Biochemist: What is the target?

Structural biologist: Archease from a Deltaproteobacteria bacterium, possibly just one domain of it. The site spans a helix and neighboring strands and loops. Nothing here is measured in a lab; every structure and every effect is computed.

Biochemist: We start from these sequences, the binder being a 73-residue minibinder.

Target: MADHSFEEHVGEVRLLVRAGTLAELFAESGRALAELMTDAAGAPTGATEHVVVRARDREALLVEWINELVYRSETRKKVYTEFDVERVDDHELSVAAHGVDATDLRTAVKAATFHDLRIDEGPEGFRASVVLDV

Starting binder: MTAEELEELLEYFVRLVAEEIGADKEEVRYDLELDLRRVKRAADFGLDEEELYYLFRHRVRIQIEQARAAAAQ

Computed backbone of the complex, before any changes:
């Protein structure tokens, strides 16, 4: 199971994610990003896009993942709301992402940053904190 | 990162983008500067040079793709 929450501060939003698996952690972070971008809950899923990102560790991978979604959302005018993780390890993430058309975004997320970035693994799964520049 | 180093980084990306998409440097600079001035609060939170370079590159990649889409009109 996975969930997320937000802490808002001046010029930034801290995203907090909990998940039982690494795959669920990345998927939930994508859903959390979608929540910031639009109120279009339940909109039909658009075409599937395969997203592959790589990084030197799982923390950097989370940043690359979120920023790739920001890139695609801004350049293709979509919000990605559903995610099927195909592969994940500490260095690579492969996801089938499903987008919906979006013409206006509620929150202008500019980037995930490395500020206070962490992923903690414990007996009950994963917890992550990432600061988003908005 | 010093203000001078940030300005050098900005000028580097302005030239790169303007050449890549055949756009006016002043327009490219304005757009990048606007994005980065909104990101400057993240720098106030202690982002280092590598982190700021990453944010520049991320935003530059978006700007180039958007400009290519606009040029297709």
């Amino acid at each position: 199971m996975a969930d997320h929450s937000f802490e808002e501060h001046v010029g930034e939003v801290r995203l907090l994610v909990r998940a039982g698996t690494l795959a669920e952690l990345f998927a939930e972070s994508g859903r959390a990003l979608a929540e910031l971008m639009t109120d279009a809950a339940g909109a039909p899923t658009g075409a599937t896009e395969h997203v592959v990102v790589r990084a030197r560790d799982r923390e950097a991978l989370l940043v690359e993942w979120i920023n790739e979604l920001v890139y695609r959302s801004e350049t293709r005018k979509k919000v990605y709301t559903e995610f099927d993780v195909e592969r994940v390890d500490d260095h690579e993430l492969s996801v089938a992402a499903h987008g919906v058309d979006a013409t206006d975004l509620r929150t202008a997320v500019k980037a995930a940053t490395f500020h206070d970035l962490r992923i903690d693994e414990g007996p009950e799964g994963f917890r992550a904190s990432v600061v988003l520049d908005v | 990162m010093t203000a001078e180093e940030l300005e050098e980084l900005l000028e580097y990306f302005v030239r790169l983008v303007a050449e890549e998409i055949g756009a006016d440097k002043e327009e490219v600079r304005y757009d990048l500067e606007l994005d980065l001035r909104r990101v400057k609060r993240a720098a106030d939170f202690g982002l280092d040079e590598e982190e700021l370079y990453y944010l520049f590159r991320h935003r530059v990649r978006i700007q180039i793709e958007q400009a290519r889409a606009a040029a297709a009109q």

Edited residues are always the binder's, and their partners the target's. What happens to binding with leucine in place of Ala23, a loop residue with no steady target contact?

Structural biologist: Predicted binding increases, making this the running best. Leu23 has no steady contact either. Binder Arg41 gains a salt bridge to Asp133 while binder Arg61 loses one to Glu68, so any benefit seems indirect.

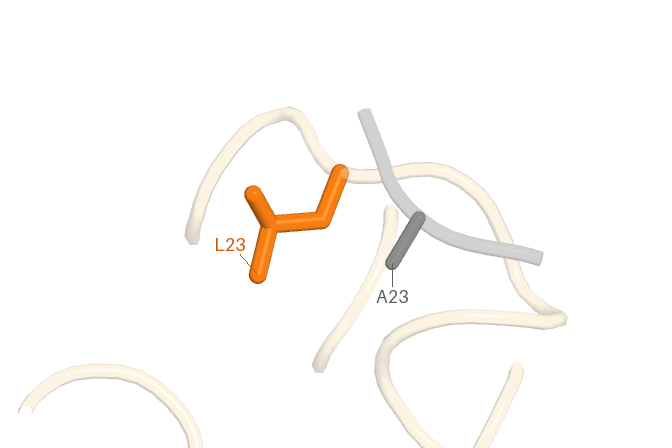
Leucine in place of Ala23, with no target residue close enough to draw; in close-ups, old side chains are gray, new ones orange and target residues blue. Each close-up shows one of several predicted models, with close polar atoms joined by dashes; the discussion ignores those that don't recur across predictions.

Biochemist: In helix 3, Leu55 rests on Thr113, and Arg59 pairs with Glu74 and hydrogen-bonds to the Lys110 backbone. Is phenylalanine in place of Leu55, with lysine in place of Arg59, an improvement or a regression?

Structural biologist: A large predicted regression, with no reliable docking. The ring may crowd the surface, or lysine may fail to span both of arginine's partners.

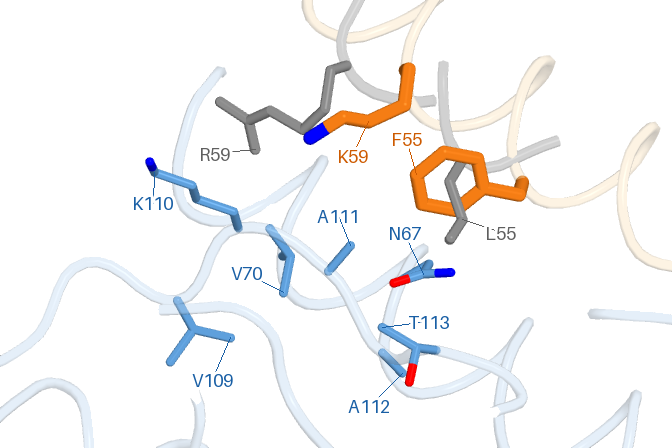
Phenylalanine in place of Leu55 and lysine in place of Arg59, near target Lys110, Ala111 and Thr113.

Biochemist: Phe45 in helix 2 lies against His115, and Leu47 in the following loop against Phe114. Would lysine in place of Phe45 and tyrosine in place of Leu47 cost grip?

Structural biologist: No, the predicted grip tightens greatly, and both carry forward. Lys45 forms a salt bridge with Glu12 and hydrogen-bonds to the Val10 backbone. Tyr47 hydrogen-bonds to Glu12 and lies on Thr113 and His115. Binder Arg38 and Glu51 gain hydrogen bonds to the Val134 backbone and His115, respectively. Giving acidic Glu12 complementary partners probably helps, though the edits share the credit.

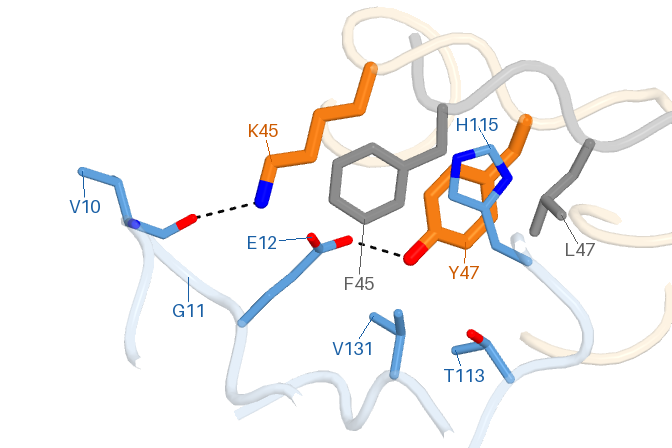
Lysine in place of Phe45 and tyrosine in place of Leu47, near target Val10, Glu12, Thr113 and His115.

Biochemist: Lys45 holds Val10 and Glu12. His58 in helix 3 sits on Asn67, Val70 and Ala111, hydrogen-bonding to Asn67 and the Lys110 backbone. What is the impact of phenylalanine in place of both?

Structural biologist: Predicted binding strength falls sharply, and no convincing complex emerges. Phenylalanine cannot supply either residue's polar bonds, but this variant doesn't show which loss matters.

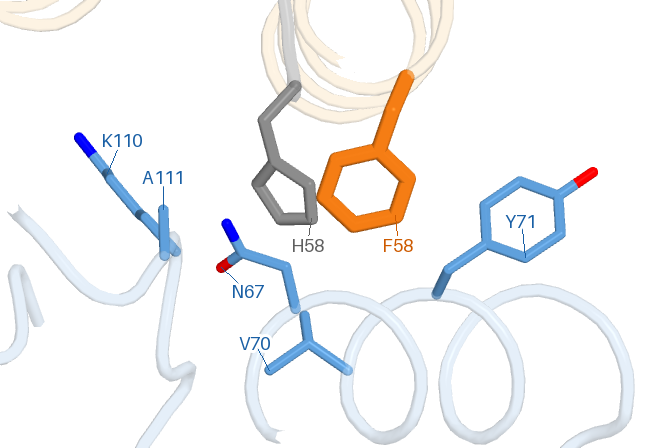
Phenylalanine in place of His58, near target Asn67, Val70 and Ala111.

Biochemist: In helix 3, Glu51 touches Phe114 and hydrogen-bonds to His115, while Arg61 pairs with Glu68 and leans on Tyr71. Is glutamine in place of Glu51, with threonine in place of Arg61, bad news?

Structural biologist: Yes, predicted binding is weaker. Gln51 keeps its partners and adds a hydrogen bond to the Phe114 backbone. Thr61 still touches Tyr71 but forms no salt bridge, and binder His58 loses its bond to Asn67 and its contact with Val70. Those losses may outweigh the gain.

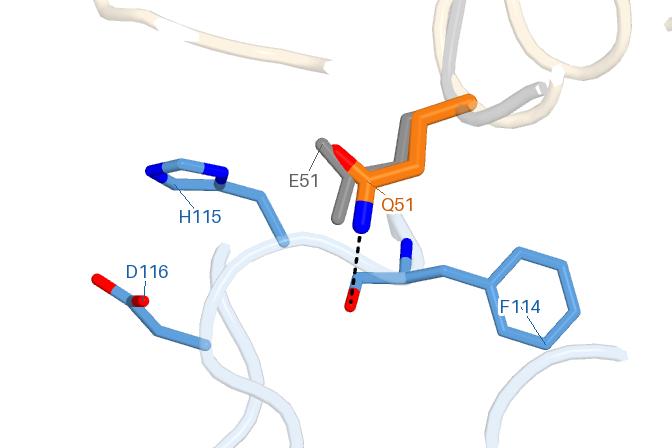
Glutamine in place of Glu51, near target Phe114 and His115.

Biochemist: Glu65 in helix 3 lies across Tyr71 and Thr75. What happens with aspartate in place of Glu65?

Structural biologist: Predicted binding decreases. Asp65 hydrogen-bonds to Tyr71 but no longer reaches Thr75. The charge is unchanged, so length probably matters.

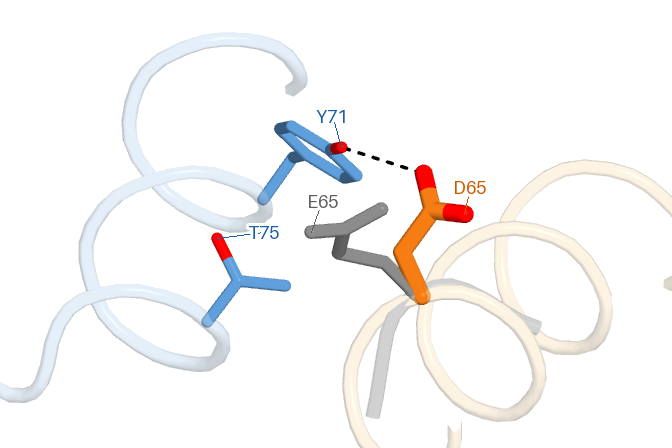
Aspartate in place of Glu65, near target Tyr71 and Thr75.

Biochemist: In helix 3, Tyr54 covers Val63, Glu64 and Phe114, hydrogen-bonding to Glu64 and Asn67. Ile62 rests on Tyr71 and Glu74. Is glutamate in place of Tyr54, with valine in place of Ile62, better or worse?

Structural biologist: Far worse in the prediction, with no trustworthy placement. A negative charge near target Glu64 may be repelled, though both edits also remove packing surface.

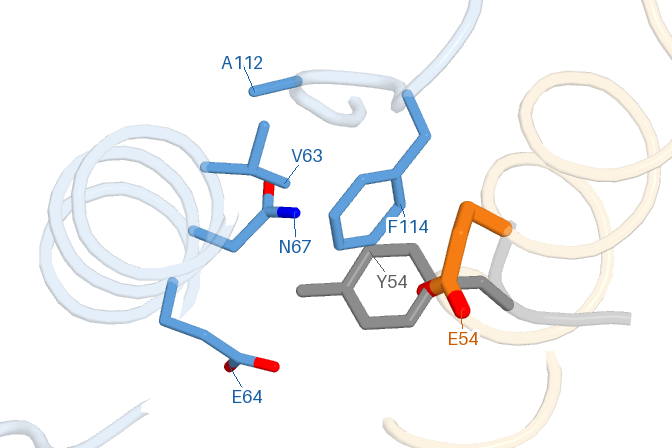
Glutamate in place of Tyr54, overlaid on the earlier pose near target Val63, Glu64 and Phe114.

Biochemist: With those same starting contacts, would isoleucine in place of Tyr54 and glutamine in place of Ile62 loosen the grip?

Structural biologist: Yes, the predicted grip loosens greatly, and the binder shifts. Ile54 touches Glu64 and Phe114, while Gln62 hydrogen-bonds to Glu74 and the Lys110 backbone but leaves Tyr71. Despite new contacts elsewhere, binder Arg38 and Lys45 lose their bonds to the target backbone. The new polar bonds may come at the cost of overall fit.

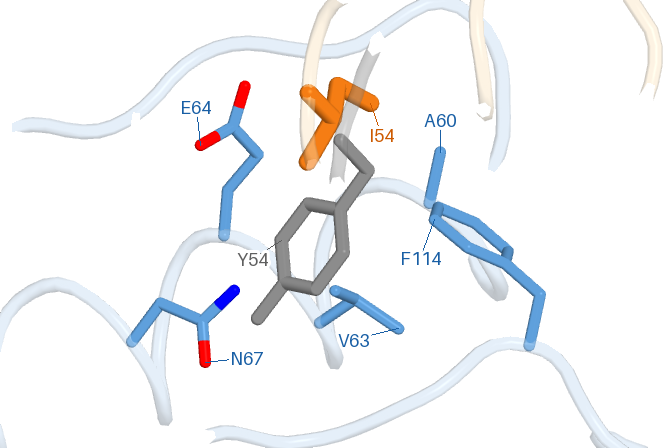
Isoleucine in place of Tyr54, near target Glu64 and Phe114.

Biochemist: Tyr47 engages Glu12, Thr113 and His115, and Gln66 in helix 3 hydrogen-bonds to the Glu74 backbone. What is the effect of isoleucine in place of Tyr47 and methionine in place of Gln66?

Structural biologist: Predicted binding strength drops steeply. Met66 touches Thr75. Ile47 meets Phe114 and His115 but cannot bond to Glu12, while binder Lys45 loses Val10 and binder Glu51 loses His115. Tyrosine may be organizing this corner.

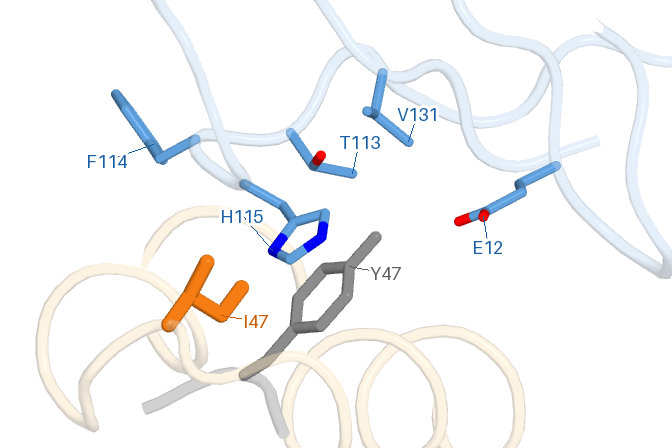
Isoleucine in place of Tyr47, near target Glu12, Phe114 and His115.

Biochemist: Tyr54 still spans Val63, Glu64, Asn67 and Phe114, and His58 meets Asn67, Val70, Lys110 and Ala111. Is glutamine in place of Tyr54, with phenylalanine in place of His58, bad news?

Structural biologist: No, good news for predicted binding, and this becomes the running best. Gln54 retains only Phe114. Phe58 nestles against Asn67, Val70, Tyr71 and Ala111, and that largely nonpolar contact may repay the lost hydrogen bonds. Neither edit is isolated, but the earlier failure with Phe58 now points toward losing Lys45, or a dependence on position 54.

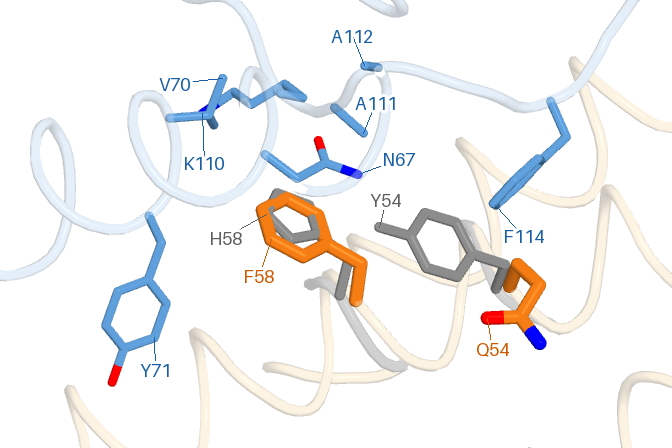
Phenylalanine in place of His58 and glutamine in place of Tyr54, near target Val70, Tyr71 and Phe114.

Biochemist: Arg59 holds Glu74 and the Lys110 backbone, and Ile62 lies on Tyr71 and Glu74. What happens with glutamine in place of Arg59 and lysine in place of Ile62?

Structural biologist: Predicted binding decreases drastically, leaving no dependable pose. A salt bridge goes and a nonpolar contact becomes charged; either could be responsible.

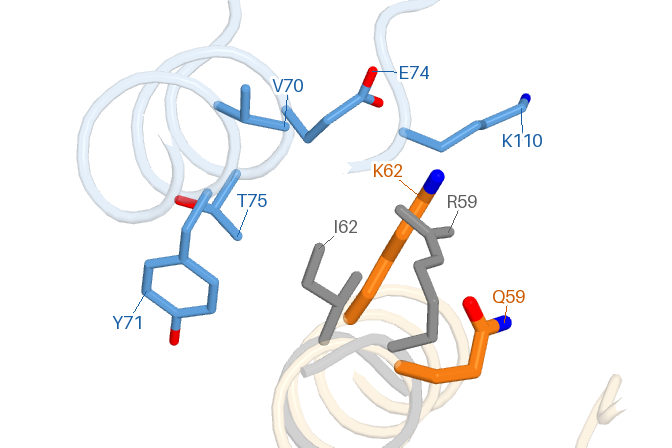
Lysine in place of Ile62 and glutamine in place of Arg59, near target Tyr71, Glu74 and Lys110.

Biochemist: Asp44 in helix 2 has no lasting target contact. Is lysine in place of Asp44 an improvement or a regression?

Structural biologist: Neither; it is predicted to perform on par and isn't kept. Lys44 also finds no partner, presumably why reversing the charge matters little.

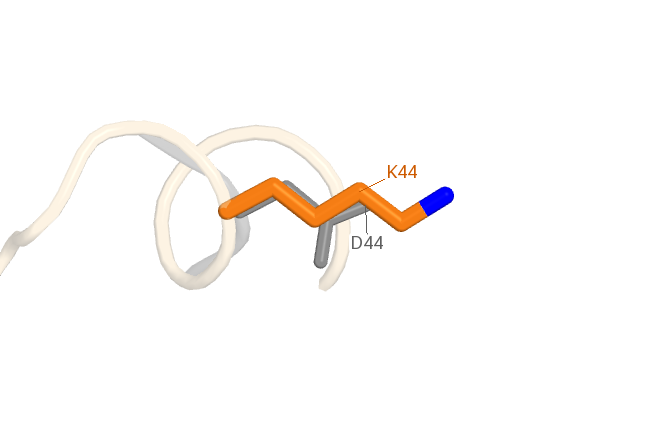
Lysine in place of Asp44, with no target residue close enough to draw.

Biochemist: Ile21 in helix 1 is off the interface, and Gln66 now only grazes Glu74 and Thr75. Would threonine in place of Ile21 and leucine in place of Gln66 cost grip?

Structural biologist: No, the predicted grip tightens, and both join the running best. Thr21 stays off the target, while Leu66 settles against Thr75. That packing is a plausible cause, though Thr21 could act indirectly. Met66 also reached Thr75, so its variant may have suffered from losing Tyr47.

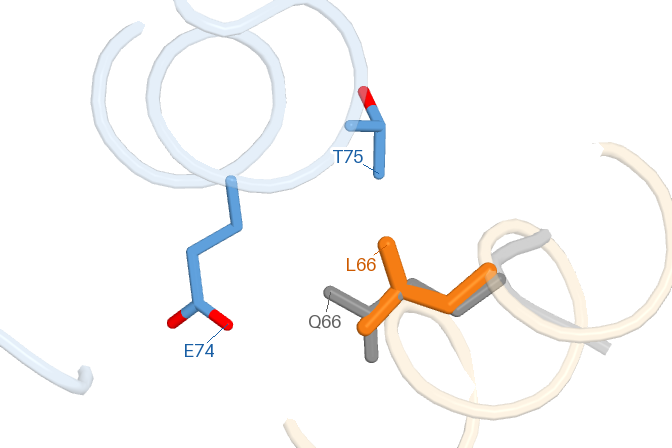
Leucine in place of Gln66, near target Glu74 and Thr75.

Biochemist: Leu16 in helix 1 has no steady partner, and Ile62 touches Tyr71 and Glu74. What is the impact of tyrosine in place of Leu16 and valine in place of Ile62?

Structural biologist: Predicted binding strength is about the same, so the running best stands. Tyr16 makes no steady contact, and Val62 keeps Glu74 but loses Tyr71. A smaller nonpolar residue seems tolerable here, casting more suspicion on Glu54 in the earlier pairing.

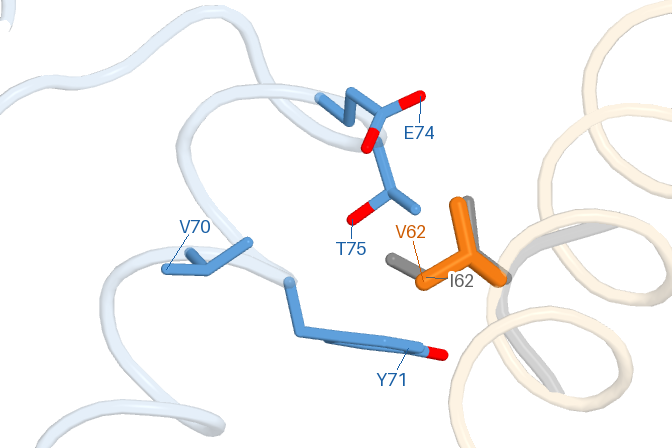
Valine in place of Ile62, near target Tyr71 and Glu74.

Biochemist: Arg41 in helix 2 just brushes Val134, while Glu51 contacts Phe114 and bonds to His115. Is glutamate in place of Arg41, with leucine in place of Glu51, bad news?

Structural biologist: Yes, very bad for predicted binding, with no credible docking. Leucine cannot hydrogen-bond to His115, and Glu41 may be repelled near target Asp133.

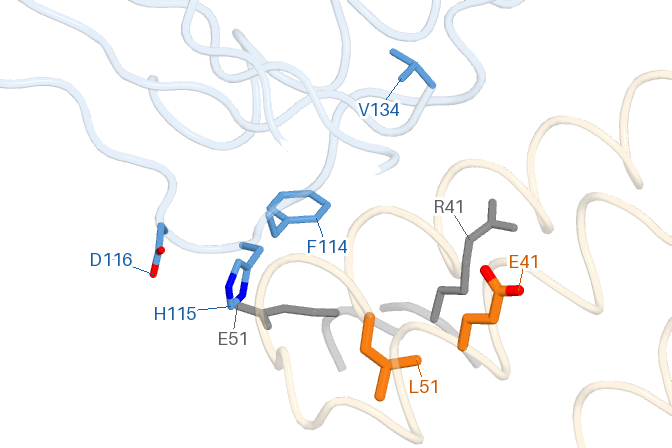
Leucine in place of Glu51 and glutamate in place of Arg41, overlaid on the earlier pose near target Phe114, His115 and Val134.

Biochemist: Ile62 still rests on Tyr71 and Glu74. What happens with lysine in place of Ile62 alone?

Structural biologist: Predicted binding collapses, and the binder has no reliable position. Although Glu74 is acidic, this spot apparently needs nonpolar packing, and lysine would also sit near binder Arg59 and target Lys110. This edit could account for the earlier failure alongside Gln59.

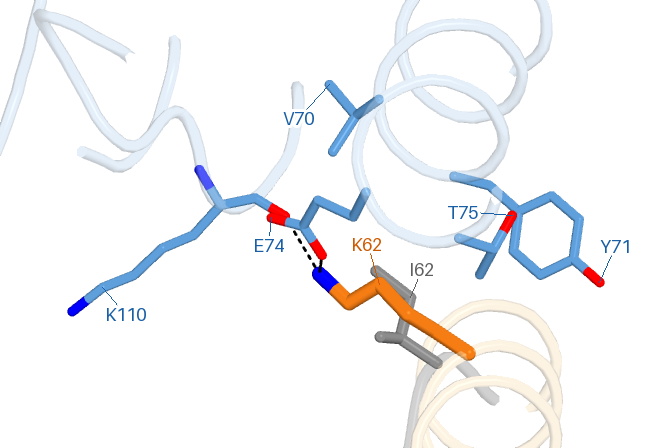
Lysine in place of Ile62, near target Tyr71, Glu74 and Lys110.

Biochemist: Tyr47 bonds to Glu12 and lies on Thr113 and His115. Is glutamine in place of Tyr47 a gain or a loss?

Structural biologist: A large predicted loss. Gln47 touches only His115, while binder Glu51 loses His115 and binder Gln54 loses Phe114. Polarity alone seems insufficient; the ring probably positions the hydroxyl and supports neighboring contacts.

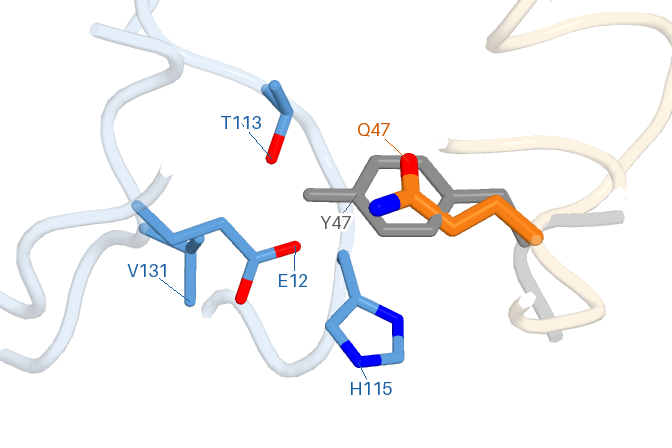
Glutamine in place of Tyr47, near target Glu12, Thr113 and His115.

Biochemist: Glu51 meets Phe114 and His115, and Phe58 sits against Asn67, Val70, Tyr71 and Ala111. Would alanine in place of Glu51 and glutamate in place of Phe58 loosen the grip?

Structural biologist: Yes, severely in the prediction, with no convincing complex. Burying a charge against that patch is probably costly, and alanine also forfeits the His115 bond.

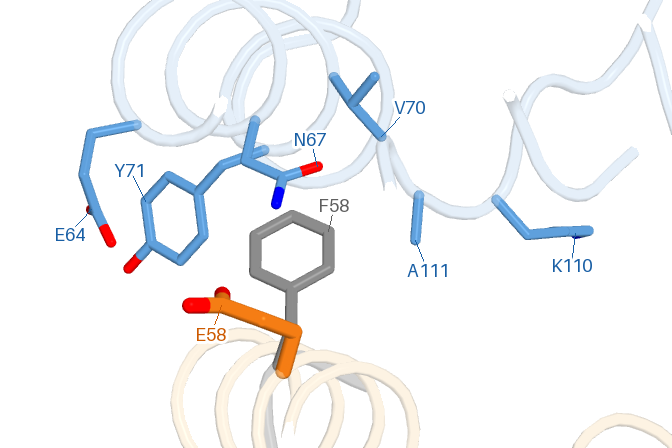
Glutamate in place of Phe58, overlaid on the earlier pose near target Val70, Tyr71 and Ala111.

Biochemist: Glu33 in helix 2 has no steady target contact. What is the impact of methionine in place of Glu33?

Structural biologist: Predicted binding strength is essentially unaffected, likely because Met33 also stays off the interface. The edit isn't kept.

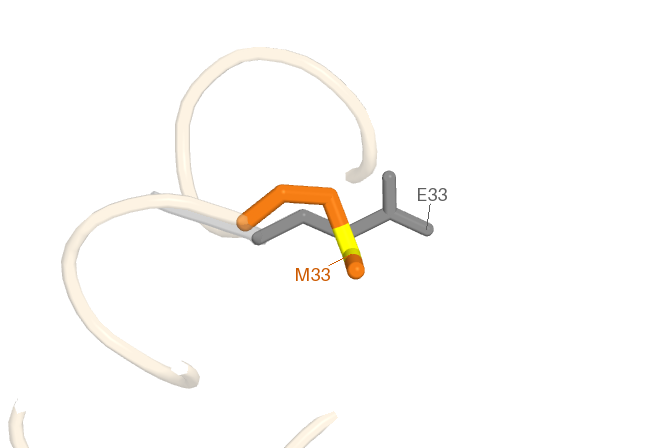
Methionine in place of Glu33, with no target residue close enough to draw.

Biochemist: Which design is best overall?

Structural biologist: The one carrying Thr21, Leu23, Lys45, Tyr47, Gln54, Phe58 and Leu66. It is predicted to bind far better than the start, with a confidently modelled interface.

Final binder: MTAEELEELLEYFVRLVAEETGLDKEEVRYDLELDLRRVKRAADKGYDEEELYQLFRFRVRIQIELARAAAAQ

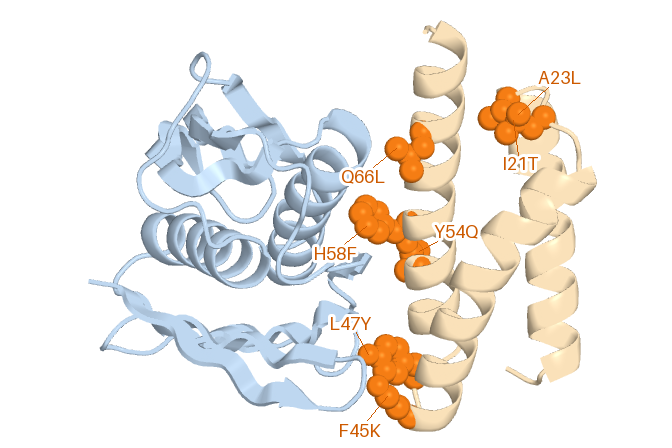
The final complex, with the target pale blue, the binder pale orange and side chains that differ from the start as orange spheres.

Biochemist: So what does this target want from a binder?

Structural biologist: At one end, the predictions favor binder Lys45 and Tyr47 around target Glu12, with a hydrogen-bonding residue such as Glu51 at target His115. Along the target helix, they favor aromatic Phe58 against Val70 and Tyr71, isoleucine or valine at 62, and Glu65 and Leu66 reaching Thr75. Binder Arg38, Arg59 and Arg61 pair with target Asp133, Glu74 and Glu68, though none is edited alone.

The clearest things to avoid are lysine at 62, glutamine at 47 and shortening Glu65. Paired edits also warn against acids at 41, 54 or 58, nonpolar residues at 45 or 51, and replacing Arg59.